Reading a Modelled Interface: A Minibinder for a DUF1667 Domain-Containing Protein

The target is a DUF1667 domain-containing protein from an Oscillospiraceae bacterium; DUF means "domain of unknown function". The binder is a single chain of 68 residues.

Target sequence: MNRELTCIICPKGCLLRVEGNESDLIATGNACPRGAQYAKQECTNPVRTLTTVLRVSNRCDTMVAVKTLRPIPKAAIPAAMAQLRNITVTAPVSIGDTVLDDLFGSPVVVTKGAE

Starting binder: GRPYKFYAVVSPDATEEEVDRAQVDLLESALRRLGLRPSDVSEVLSAYLPGPEKSSKGIYIEAILEVN

Backbone model:
């Protein structure tokens, strides 16, 4: 493996390089130890907190935002979006409401509601 | 549709609620800059890397929008 990526742990935005075989990686270019850990995780098992918007069945131009409560595998995001894009909610909806109990290991909760 | 990408970085001291608000603000700002209403977007995706355990570092947010 020989990959370059930009560190997103802090605003410094270090240009990172990850080298080695898939089970024994070395990261360089980081200004701090967390940049090296990020680089290795990103190359092997990246995770993300997913945020998206849902359609509101009884409103026309209203956004309801939701997120996974916990990070989910980055590779699962396309499948997660396939499930979420077909979900609608009915206003009123409040911040903190749970929309799904389990999406790739995490509940999906409201972060912006609708009246 | 071609995705549009927007980025923000929030304070390393931000609470989870503040990060949630920042993600919503980034999505709203992106729609405003593109001159779009929520109904004009076929798919909106925003993701951020959770910081290392109990992160006190800056939090990087990426928003991806696909237009109808």
């Amino acid at each position: 493996m020989n990959r370059e990526l930009t560190c997103i742990i802090c605003p410094k935005g270090c240009l990172l390089r990850v080298e080695g075989n898939e089970s024994d990686l070395i990261a360089t270019g980081n200004a701090c130890p967390r940049g090296a850990q990020y680089a290795k995780q990103e190359c092997t098992n990246p995770v993300r907190t997913l945020t998206t918007v849902l359609r509101v069945s009884n409103r026309c131009d209203t956004m309801v935002a939701v997120k996974t409560l916990r990070p989910i595998p980055k590779a699962a995001i396309p499948a997660a979006m396939a499930q979420l894009r077909n979900i609608t909610v009915t206003a009123p909806v409040s911040i903190g409401d749970t929309v799904l109990d389990d999406l790739f290991g995490s509940p999906v909760v409201v972060t912006k509601g609708a009246e | 549709g071609r995705p549009y990408k927007f980025y923000a970085v929030v304070s390393p001291d931000a609470t989870e609620e503040e990060v949630d608000r920042a993600q919503v603000d980034l999505l709203e700002s992106a729609l405003r800059r593109l001159g779009l209403r929520p109904s004009d977007v076929s798919e909106v995706l925003s993701a951020y890397l959770p910081g290392p355990e109990k992160s006190s570092k800056g939090i990087y947010i990426e928003a991806i929008l696909e237009v109808n």

The site on the target is mixed. A strand running from Leu50 to Arg55 offers its backbone edge. Beside it, a helix presents Ile77, Met81 and Arg85. Loops contribute Ile8, Cys10, Pro11 and Asp61, while Lys67 and Lys112 add positive charge.

The starting binder meets this site with a helix and a strand. On its helix, Asp20 pairs with the target's Lys67 and Gln23 hydrogen-bonds to Thr51. On its strand, Val44 and Ser46 make backbone hydrogen bonds to the target's Thr52 and Thr51, Leu45 rests on Ile77 and Met81, and Glu43 forms a salt bridge with Arg85. Between helix and strand, Arg37 pairs with Asp61.

Structures and outcomes alike are computed, and no experiment has yet checked any of them. Each variant below is compared with the running best, which changes only when a variant is predicted to beat it.

The binder with glutamate 16 to phenylalanine, valine 24 to leucine, arginine 37 to tyrosine and glutamate 43 to aspartate should bind the target far less avidly than the running best, here the starting design. Before the change, Glu16, Arg37 and Glu43 paired with the target's Lys67, Asp61 and Arg85, and Val24 sat on Lys112. The model offers no trustworthy placement for the new side chains, so the contacts cannot say which mutation matters. The starting design stays.

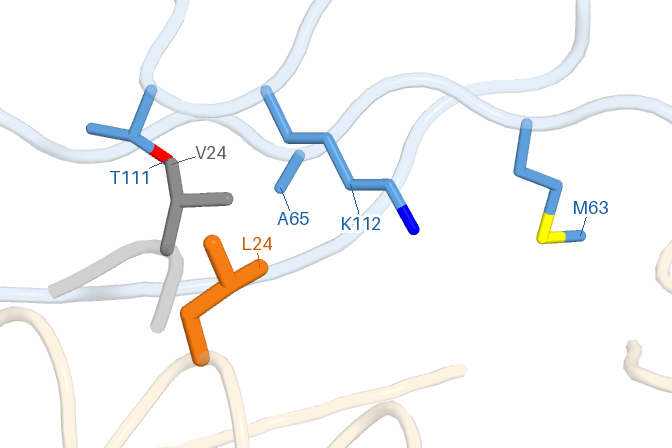
Close-up of valine 24 to leucine, with the old side chain in gray, the new one in orange and the target's Met63, Ala65, Thr111 and Lys112 in blue. Here and below, any dashes link polar atoms that lie close in one sampled model; some don't hold up in repeat predictions, and the text doesn't count them.

By the model's reckoning, the alanine 47 to phenylalanine and lysine 57 to proline variant is a stronger binder than the running best. Neither residue gains much itself: Phe47, on the strand, only grazes the target's Thr49, as Ala47 did, and loop residue 57 touches nothing steadily. But the pose shifts, bringing the binder's Pro50 against Thr6 and Ile59 against Pro11. That added packing may account for the gain. Both mutations are carried forward.

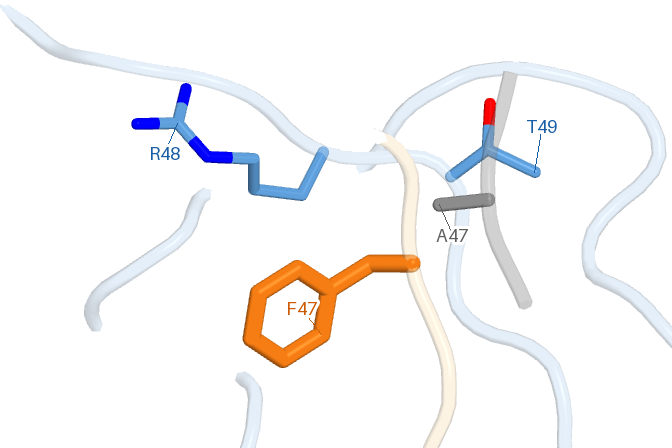
Close-up of alanine 47 to phenylalanine beside the target's Arg48 and Thr49.

Glutamate 28 to arginine and glutamate 43 to proline may render the binder, relative to the running best, far less potent at binding the target. Glu43 had packed on the target's Met81 and paired with Arg85; Pro43 has no charge to offer and only brushes Met81. On the helix, Arg28 lies lightly near Met63 and Lys112. The pose moves too, and contacts to Asp61 and Thr6 vanish. Losing the salt bridge probably contributes. Neither mutation is kept.

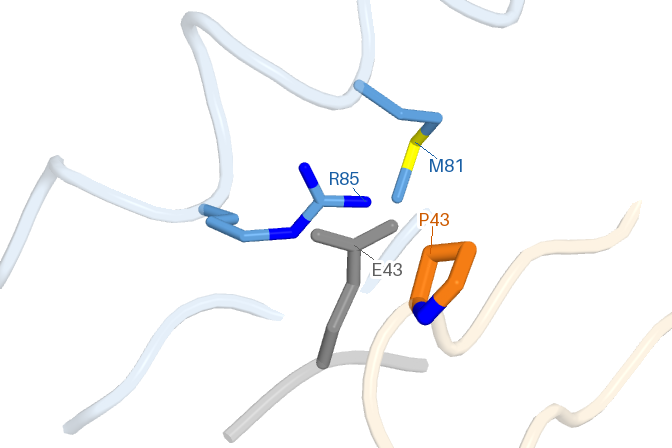
Close-up of glutamate 43 to proline beside the target's Met81 and Arg85.

With the mutant glutamate 28 to leucine and serine 42 to glycine, target binding is predicted to be diminished. Leu28 trades a light touch on the target's Lys112 for real packing on Met63, a sensible greasy pairing. Gly42 gives up a faint contact with Arg55, and the binder's Pro50 comes away from Thr6. These small losses may outweigh the new packing, though the contacts do not settle it. The running best is unchanged.

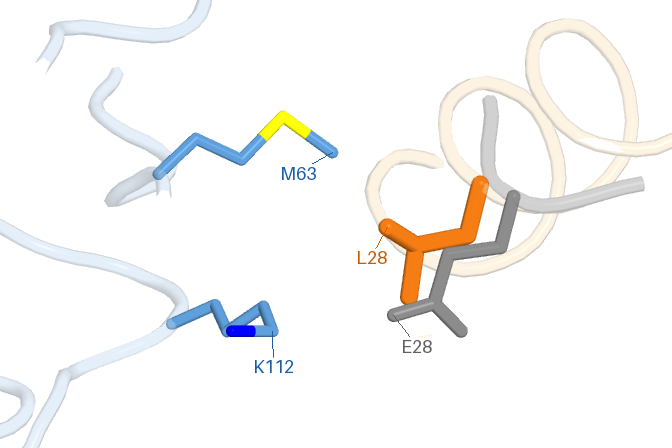
Close-up of glutamate 28 to leucine beside the target's Met63 and Lys112.

The binder with valine 24 to leucine and leucine 45 to tyrosine should bind the target far less avidly than the running best. Leu24 still sits on the target's Lys112, much as valine did. Leu45 had rested on Leu50, Ile77 and Met81, but Tyr45 keeps only Leu50, and the binder's Pro38 loses Asp61. Reduced hydrophobic contact at position 45 is a likely part of the drop. Both mutations are set aside.

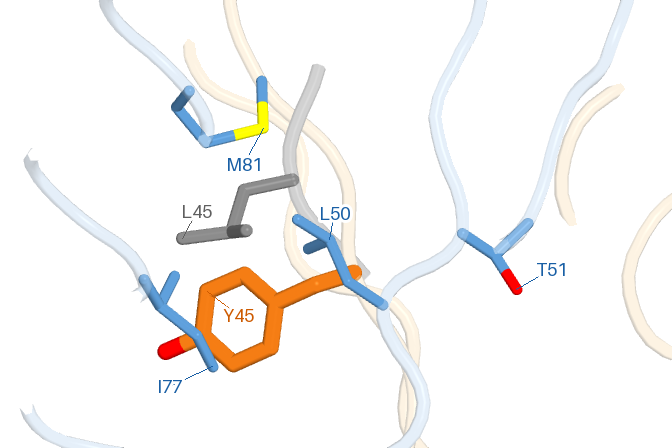
Close-up of leucine 45 to tyrosine beside the target's Leu50, Thr51, Ile77 and Met81.

By the model's reckoning, the glutamine 23 to lysine, valine 41 to isoleucine and leucine 45 to tyrosine variant is a weaker binder than the running best. Lys23 still packs on the target's Thr51. Ile41 loses the backbone hydrogen bond that Val41 made to Arg55, and Tyr45 now packs on Ile77 alone. The shifted pose brings new contacts to Ala65, Thr52 and Val53, but costs the binder's Arg37 its salt bridge with Asp61. Losing that charge pair may help explain the result. The running best stands.

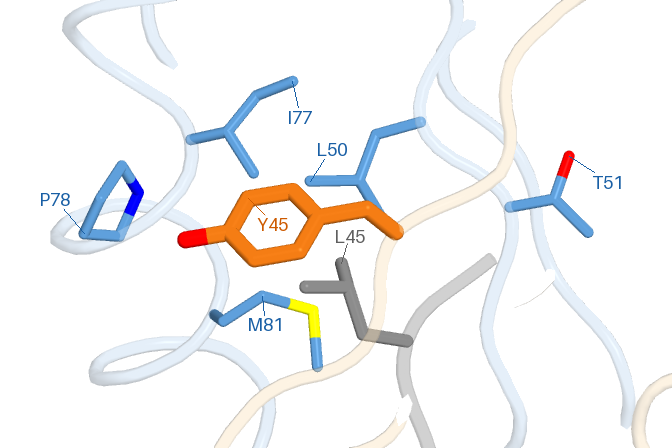
Close-up of leucine 45 to tyrosine beside the target's Leu50, Thr51, Ile77, Pro78 and Met81.

Glutamate 43 to arginine, leucine 45 to alanine, leucine 49 to serine and proline 50 to leucine may render the binder, relative to the running best, far less potent at binding the target. Arg43 brings positive charge to the target's Arg85, where glutamate had formed a salt bridge. Ala45 is too small to keep leucine's packing on Leu50, Ile77 and Met81. Ser49 loses a slight contact with Ile8, which Leu50 of the binder now covers. Like charges and lost hydrophobic surface both plausibly hurt, but their shares cannot be separated. Nothing is carried forward.

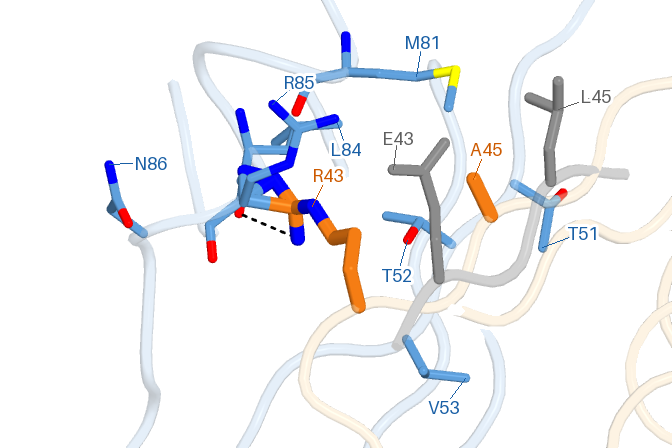
Close-up of glutamate 43 to arginine and leucine 45 to alanine, with the target's Thr51, Thr52, Val53, Met81, Leu84, Arg85 and Asn86.

With the mutant leucine 31 to arginine, serine 42 to histidine and valine 44 to alanine, target binding is predicted to be enhanced. Ala44 keeps the backbone hydrogen bond to the target's Thr52 but gives up valine's packing on Val53. His42 lightly meets Arg85 rather than Arg55, and Arg31 reaches nothing steadily. The binder's Gln23 regains a hydrogen bond to Thr51, while contacts to Asp61 and Thr6 are lost. On balance, the contacts do not explain the gain. All three mutations are carried forward.

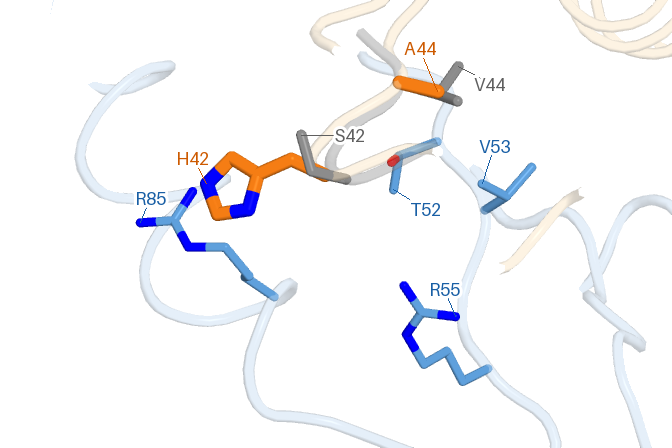
Close-up of valine 44 to alanine and serine 42 to histidine beside the target's Thr52, Val53, Arg55 and Arg85.

The binder with alanine 44 to serine, phenylalanine 47 to valine, glycine 58 to arginine and isoleucine 59 to valine should bind the target far less avidly than the running best. Position 44 loses its backbone hydrogen bond to the target's Thr52, and Val59, shorter than isoleucine, no longer reaches Ile8 and Pro11. Val47 still just grazes Thr49, and Arg58 has no steady partner. The shifted pose also breaks the binder's Glu28 salt bridge with Lys112. With so much lost at once, no single mutation can be blamed. None is kept.

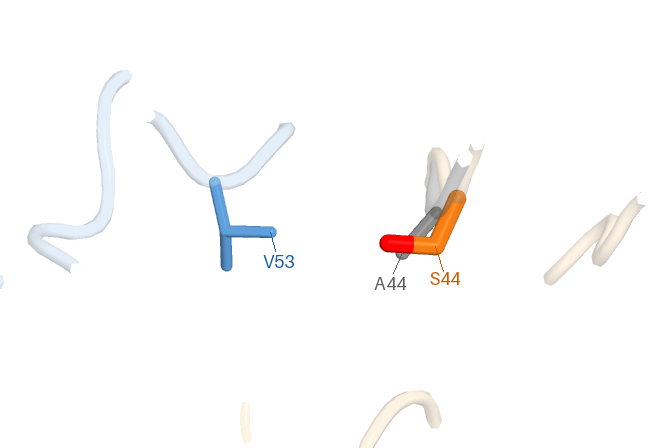
Close-up of alanine 44 to serine beside the target's Val53.

By the model's reckoning, the glutamate 28 to glutamine, arginine 37 to valine and leucine 49 to isoleucine variant is a weaker binder than the running best. Gln28 is uncharged, and the salt bridge glutamate made with the target's Lys112 disappears. Val37 and Ile49 touch Asp61 and Ile8 as faintly as their predecessors. The binder's Arg31 does pick up a salt bridge with Asp61, evidently not enough to compensate. Lost charge pairing at position 28 is a reasonable suspect. The running best holds.

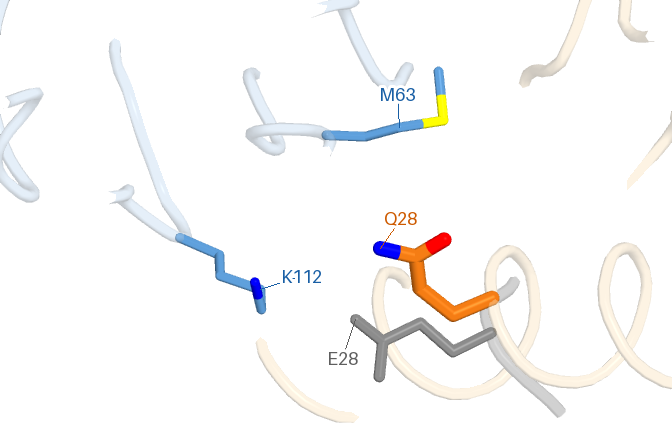
Close-up of glutamate 28 to glutamine beside the target's Met63 and Lys112.

Valine 41 to isoleucine, leucine 45 to tyrosine, serine 46 to alanine and leucine 49 to glutamate may render the binder, relative to the running best, more potent at binding the target. Tyr45 now packs across the target's Leu50, Ile77 and Met81, broader coverage than leucine had here. Ala46 keeps its backbone hydrogen bond to Thr51, Glu49 pairs with Arg48 and Lys74, and the binder's Arg31 pairs with Asp61. Ile41 loses the backbone bond to Arg55. The new opposite-charge pairs and the wider packing may together outweigh that loss. All four mutations are carried forward.

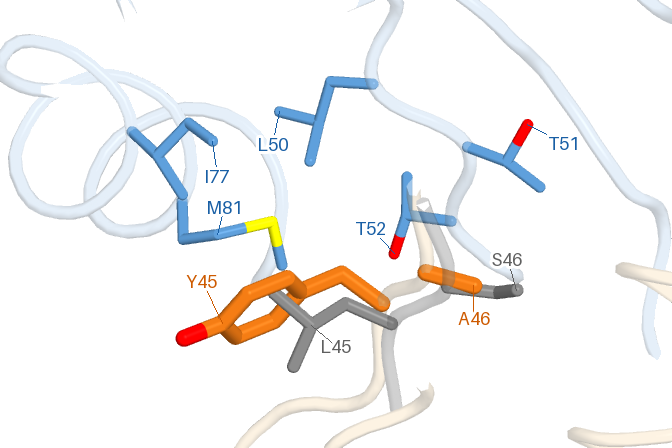
Close-up of leucine 45 to tyrosine and serine 46 to alanine, with the target's Leu50, Thr51, Thr52, Ile77 and Met81.

With the mutant glutamine 23 to lysine, glutamate 43 to glutamine and serine 56 to glycine, target binding is predicted to be about preserved. Gln43 stays packed on the target's Met81 and Arg85, exchanging the salt bridge with Arg85 for a hydrogen bond. Lys23 still rests on Thr51, and residue 56 has no steady contact either way. A polar side chain that still bonds to Arg85 may be why so little changes. The running best is retained.

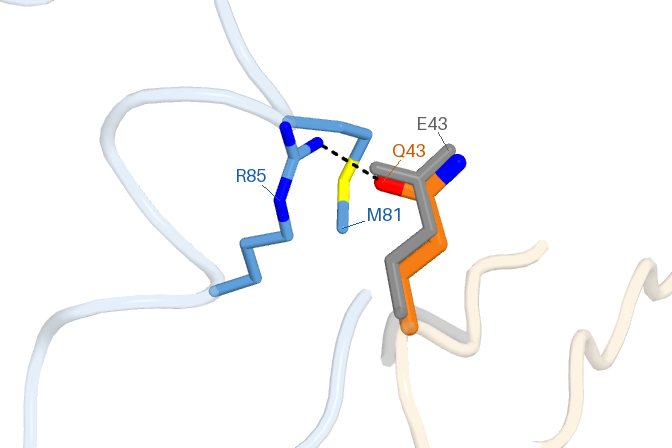
Close-up of glutamate 43 to glutamine beside the target's Met81 and Arg85.

The binder with tyrosine 45 to leucine and alanine 46 to isoleucine should bind the target far less avidly than the running best. Leu45 keeps the target's Leu50 and Met81 but loses Ile77. Ile46 retains the backbone hydrogen bond to Thr51 and adds packing there. Elsewhere, the binder's Arg31 loses its salt bridge with Asp61, though Arg37 now packs on that residue. The smaller, non-aromatic side chain at 45 may cost some coverage, but the bulkier residue at 46 could matter as well. Neither mutation is kept.

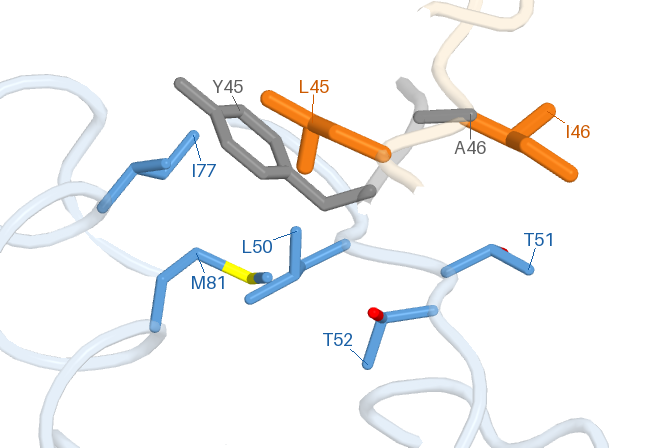
Close-up of tyrosine 45 to leucine and alanine 46 to isoleucine, with the target's Leu50, Thr51, Thr52, Ile77 and Met81.

By the model's reckoning, the glutamate 43 to glutamine and serine 56 to glycine variant is about as good a binder as the running best. Gln43 again packs on the target's Met81 and Arg85 and hydrogen-bonds to Arg85, while Gly56 remains away from the target. With lysine 23 absent this time and the outcome still level, that earlier lysine appears to matter little in this background. The running best keeps its glutamate.

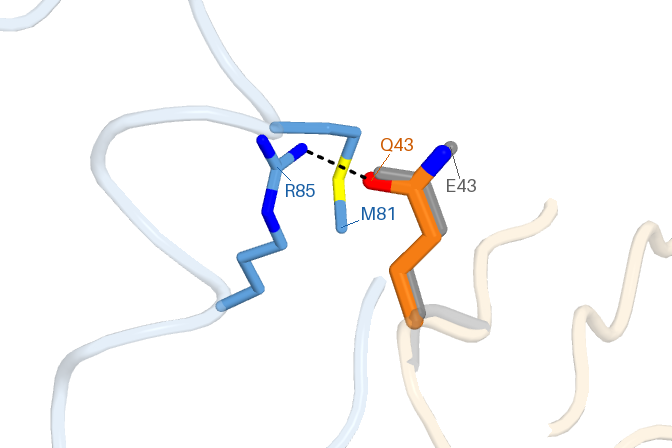
Close-up of glutamate 43 to glutamine, drawn with the target's Met81 and Arg85.

Alanine 14 to aspartate, glutamate 43 to aspartate, tyrosine 45 to aspartate and phenylalanine 47 to asparagine may render the binder, relative to the running best, less potent at binding the target. Asp43 keeps the salt bridge with the target's Arg85, and Asp14 still sits on Pro11. Asp45 loses Ile77, and Asn47 barely meets Arg48 and Ile77, where phenylalanine had packed. Putting charged and polar groups against a hydrophobic patch is the likeliest problem. The running best stays.

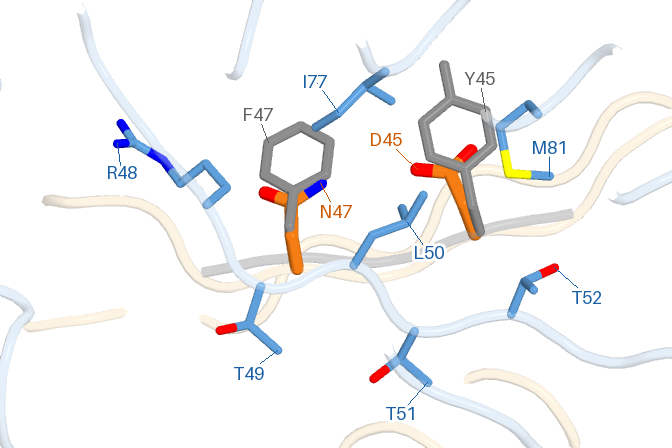
Close-up of tyrosine 45 to aspartate and phenylalanine 47 to asparagine, with the target's Arg48, Thr49, Leu50, Thr51, Thr52, Ile77 and Met81.

With the mutant tyrosine 60 to arginine and isoleucine 61 to valine, target binding is predicted to be about preserved. Both residues lie on the binder's last strand, away from the target before and after. Small rearrangements elsewhere gain contacts with Val53 and Thr6 and lose one with Gly13. Distance from the interface probably explains the tolerance. Neither mutation is adopted.

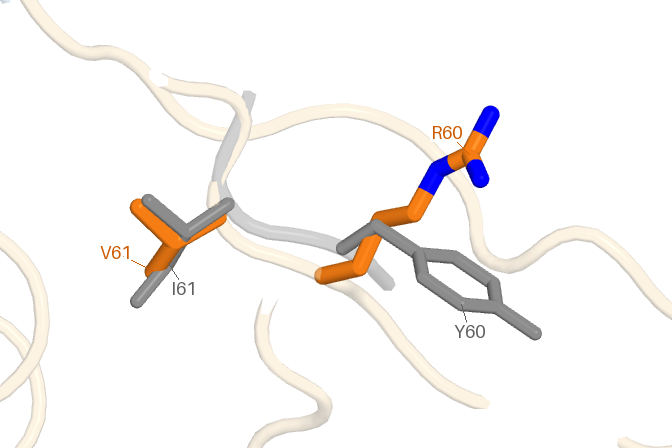
Close-up of tyrosine 60 to arginine and isoleucine 61 to valine, with no target residue close enough to be drawn.

The binder with valine 19 to proline and glutamate 49 to arginine should bind the target more avidly than the running best. This is hard to read from the contacts. Pro19, on the helix, touches the target's Pro11 more lightly than valine did. Arg49 gives up glutamate's salt bridges with Arg48 and Lys74, and only skims Ile8 and Arg48. The visible interface shrinks at both positions, so the cause is left open. Both mutations are carried forward.

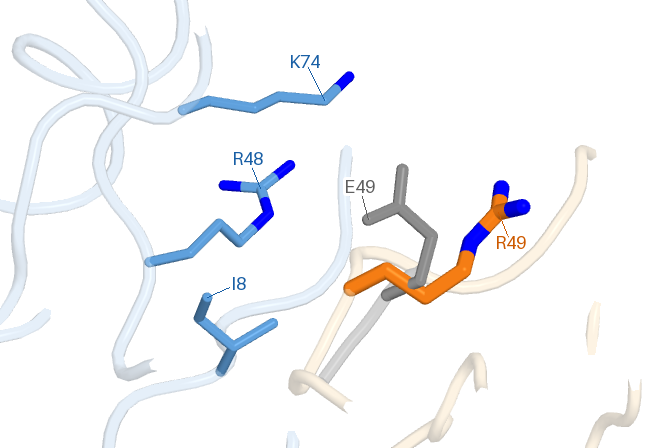
Close-up of glutamate 49 to arginine beside the target's Ile8, Arg48 and Lys74.

By the model's reckoning, the glutamate 16 to leucine and glutamate 43 to arginine variant is a far weaker binder than the running best. Leu16 packs more firmly on the target's Pro11. Arg43 still rests on Met81, but its salt bridge with Arg85 is gone, and the binder's Arg31 also loses its pairing with Asp61. Positive charge facing Arg85 is a plausible cause. Neither mutation is kept.

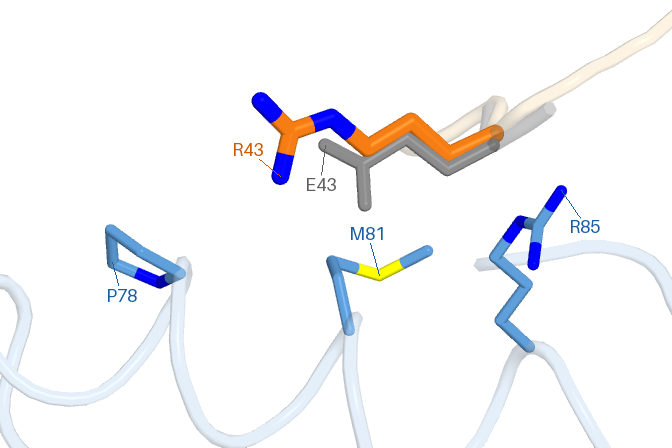
Close-up of glutamate 43 to arginine beside the target's Pro78, Met81 and Arg85.

Glutamate 28 to lysine, glutamate 43 to proline and phenylalanine 47 to glycine may render the binder, relative to the running best, far less potent at binding the target. Pro43 packs on the target's Leu54 and Arg85 but cannot form the salt bridge. Gly47 has no side chain to cover Arg48 and Ile77, and Lys28 sits lightly by Lys112, which has the same charge. Lost charge pairing and lost aromatic packing both fit the drop. The running best stands.

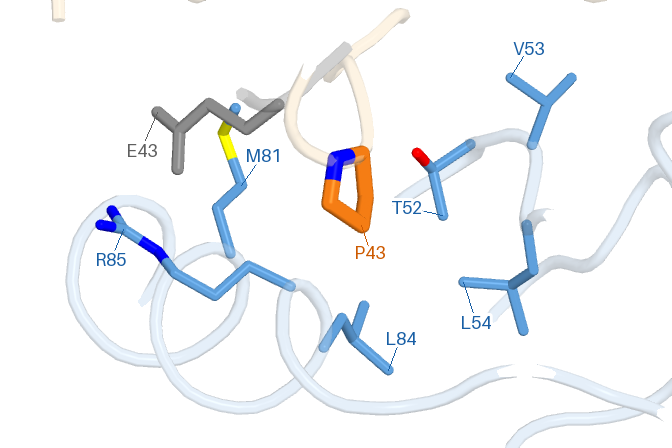
Close-up of glutamate 43 to proline beside the target's Thr52, Val53, Leu54, Met81, Leu84 and Arg85.

The overall best is therefore the variant that brought in proline 19 and arginine 49, on top of phenylalanine 47, proline 57, arginine 31, histidine 42, alanine 44, isoleucine 41, tyrosine 45 and alanine 46. It is predicted to bind far better than the starting design.

Final binder: GRPYKFYAVVSPDATEEEPDRAQVDLLESARRRLGLRPSDIHEAYAFYRPGPEKSSPGIYIEAILEVN

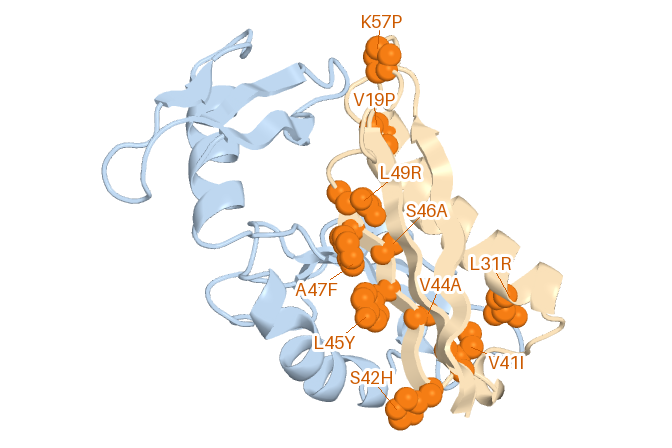
The whole final complex, with the target in pale blue, the binder in pale orange and the side chains that differ from the start as orange spheres.

What does this target want from a binder? The predictions favor a strand lying along the target's Thr51 and Thr52, held by backbone hydrogen bonds from positions 44 and 46. Small alanines serve at both in the final design; serine at 44 and isoleucine at 46 appear only in variants that fare much worse, always with other mutations.

Position 43 gives the clearest lesson. It faces Met81 and Arg85, and favors glutamate, with glutamine about equal. Arginine and proline each appear twice in much weaker variants, so positive charge or loss of hydrogen-bonding ability is best avoided there. Aspartate appears only in losing combinations.

Position 45 wants a broad hydrophobic side chain over Leu50, Ile77 and Met81. Tyrosine suits the final design, yet it sits in losing variants in the earlier background, so its value seems to depend on its neighbors. Alanine and aspartate look like poor choices. At 47, phenylalanine covers Arg48 and Ile77 in the final design, and valine, asparagine and glycine all occur in weaker variants.

On the helix, Asp20 pairs with Lys67 and Arg31 with Asp61, matching charge to charge. Gln23 bonds to Thr51, though lysine seems tolerated there. Near Lys112, every replacement tried for Glu28 comes in a weaker variant, so keeping the glutamate is the cautious choice. Positions 56, 60 and 61, away from the target, look freer to change. The benefits of proline 19 and arginine 49 remain unexplained, and are better treated as observations about this design than as rules.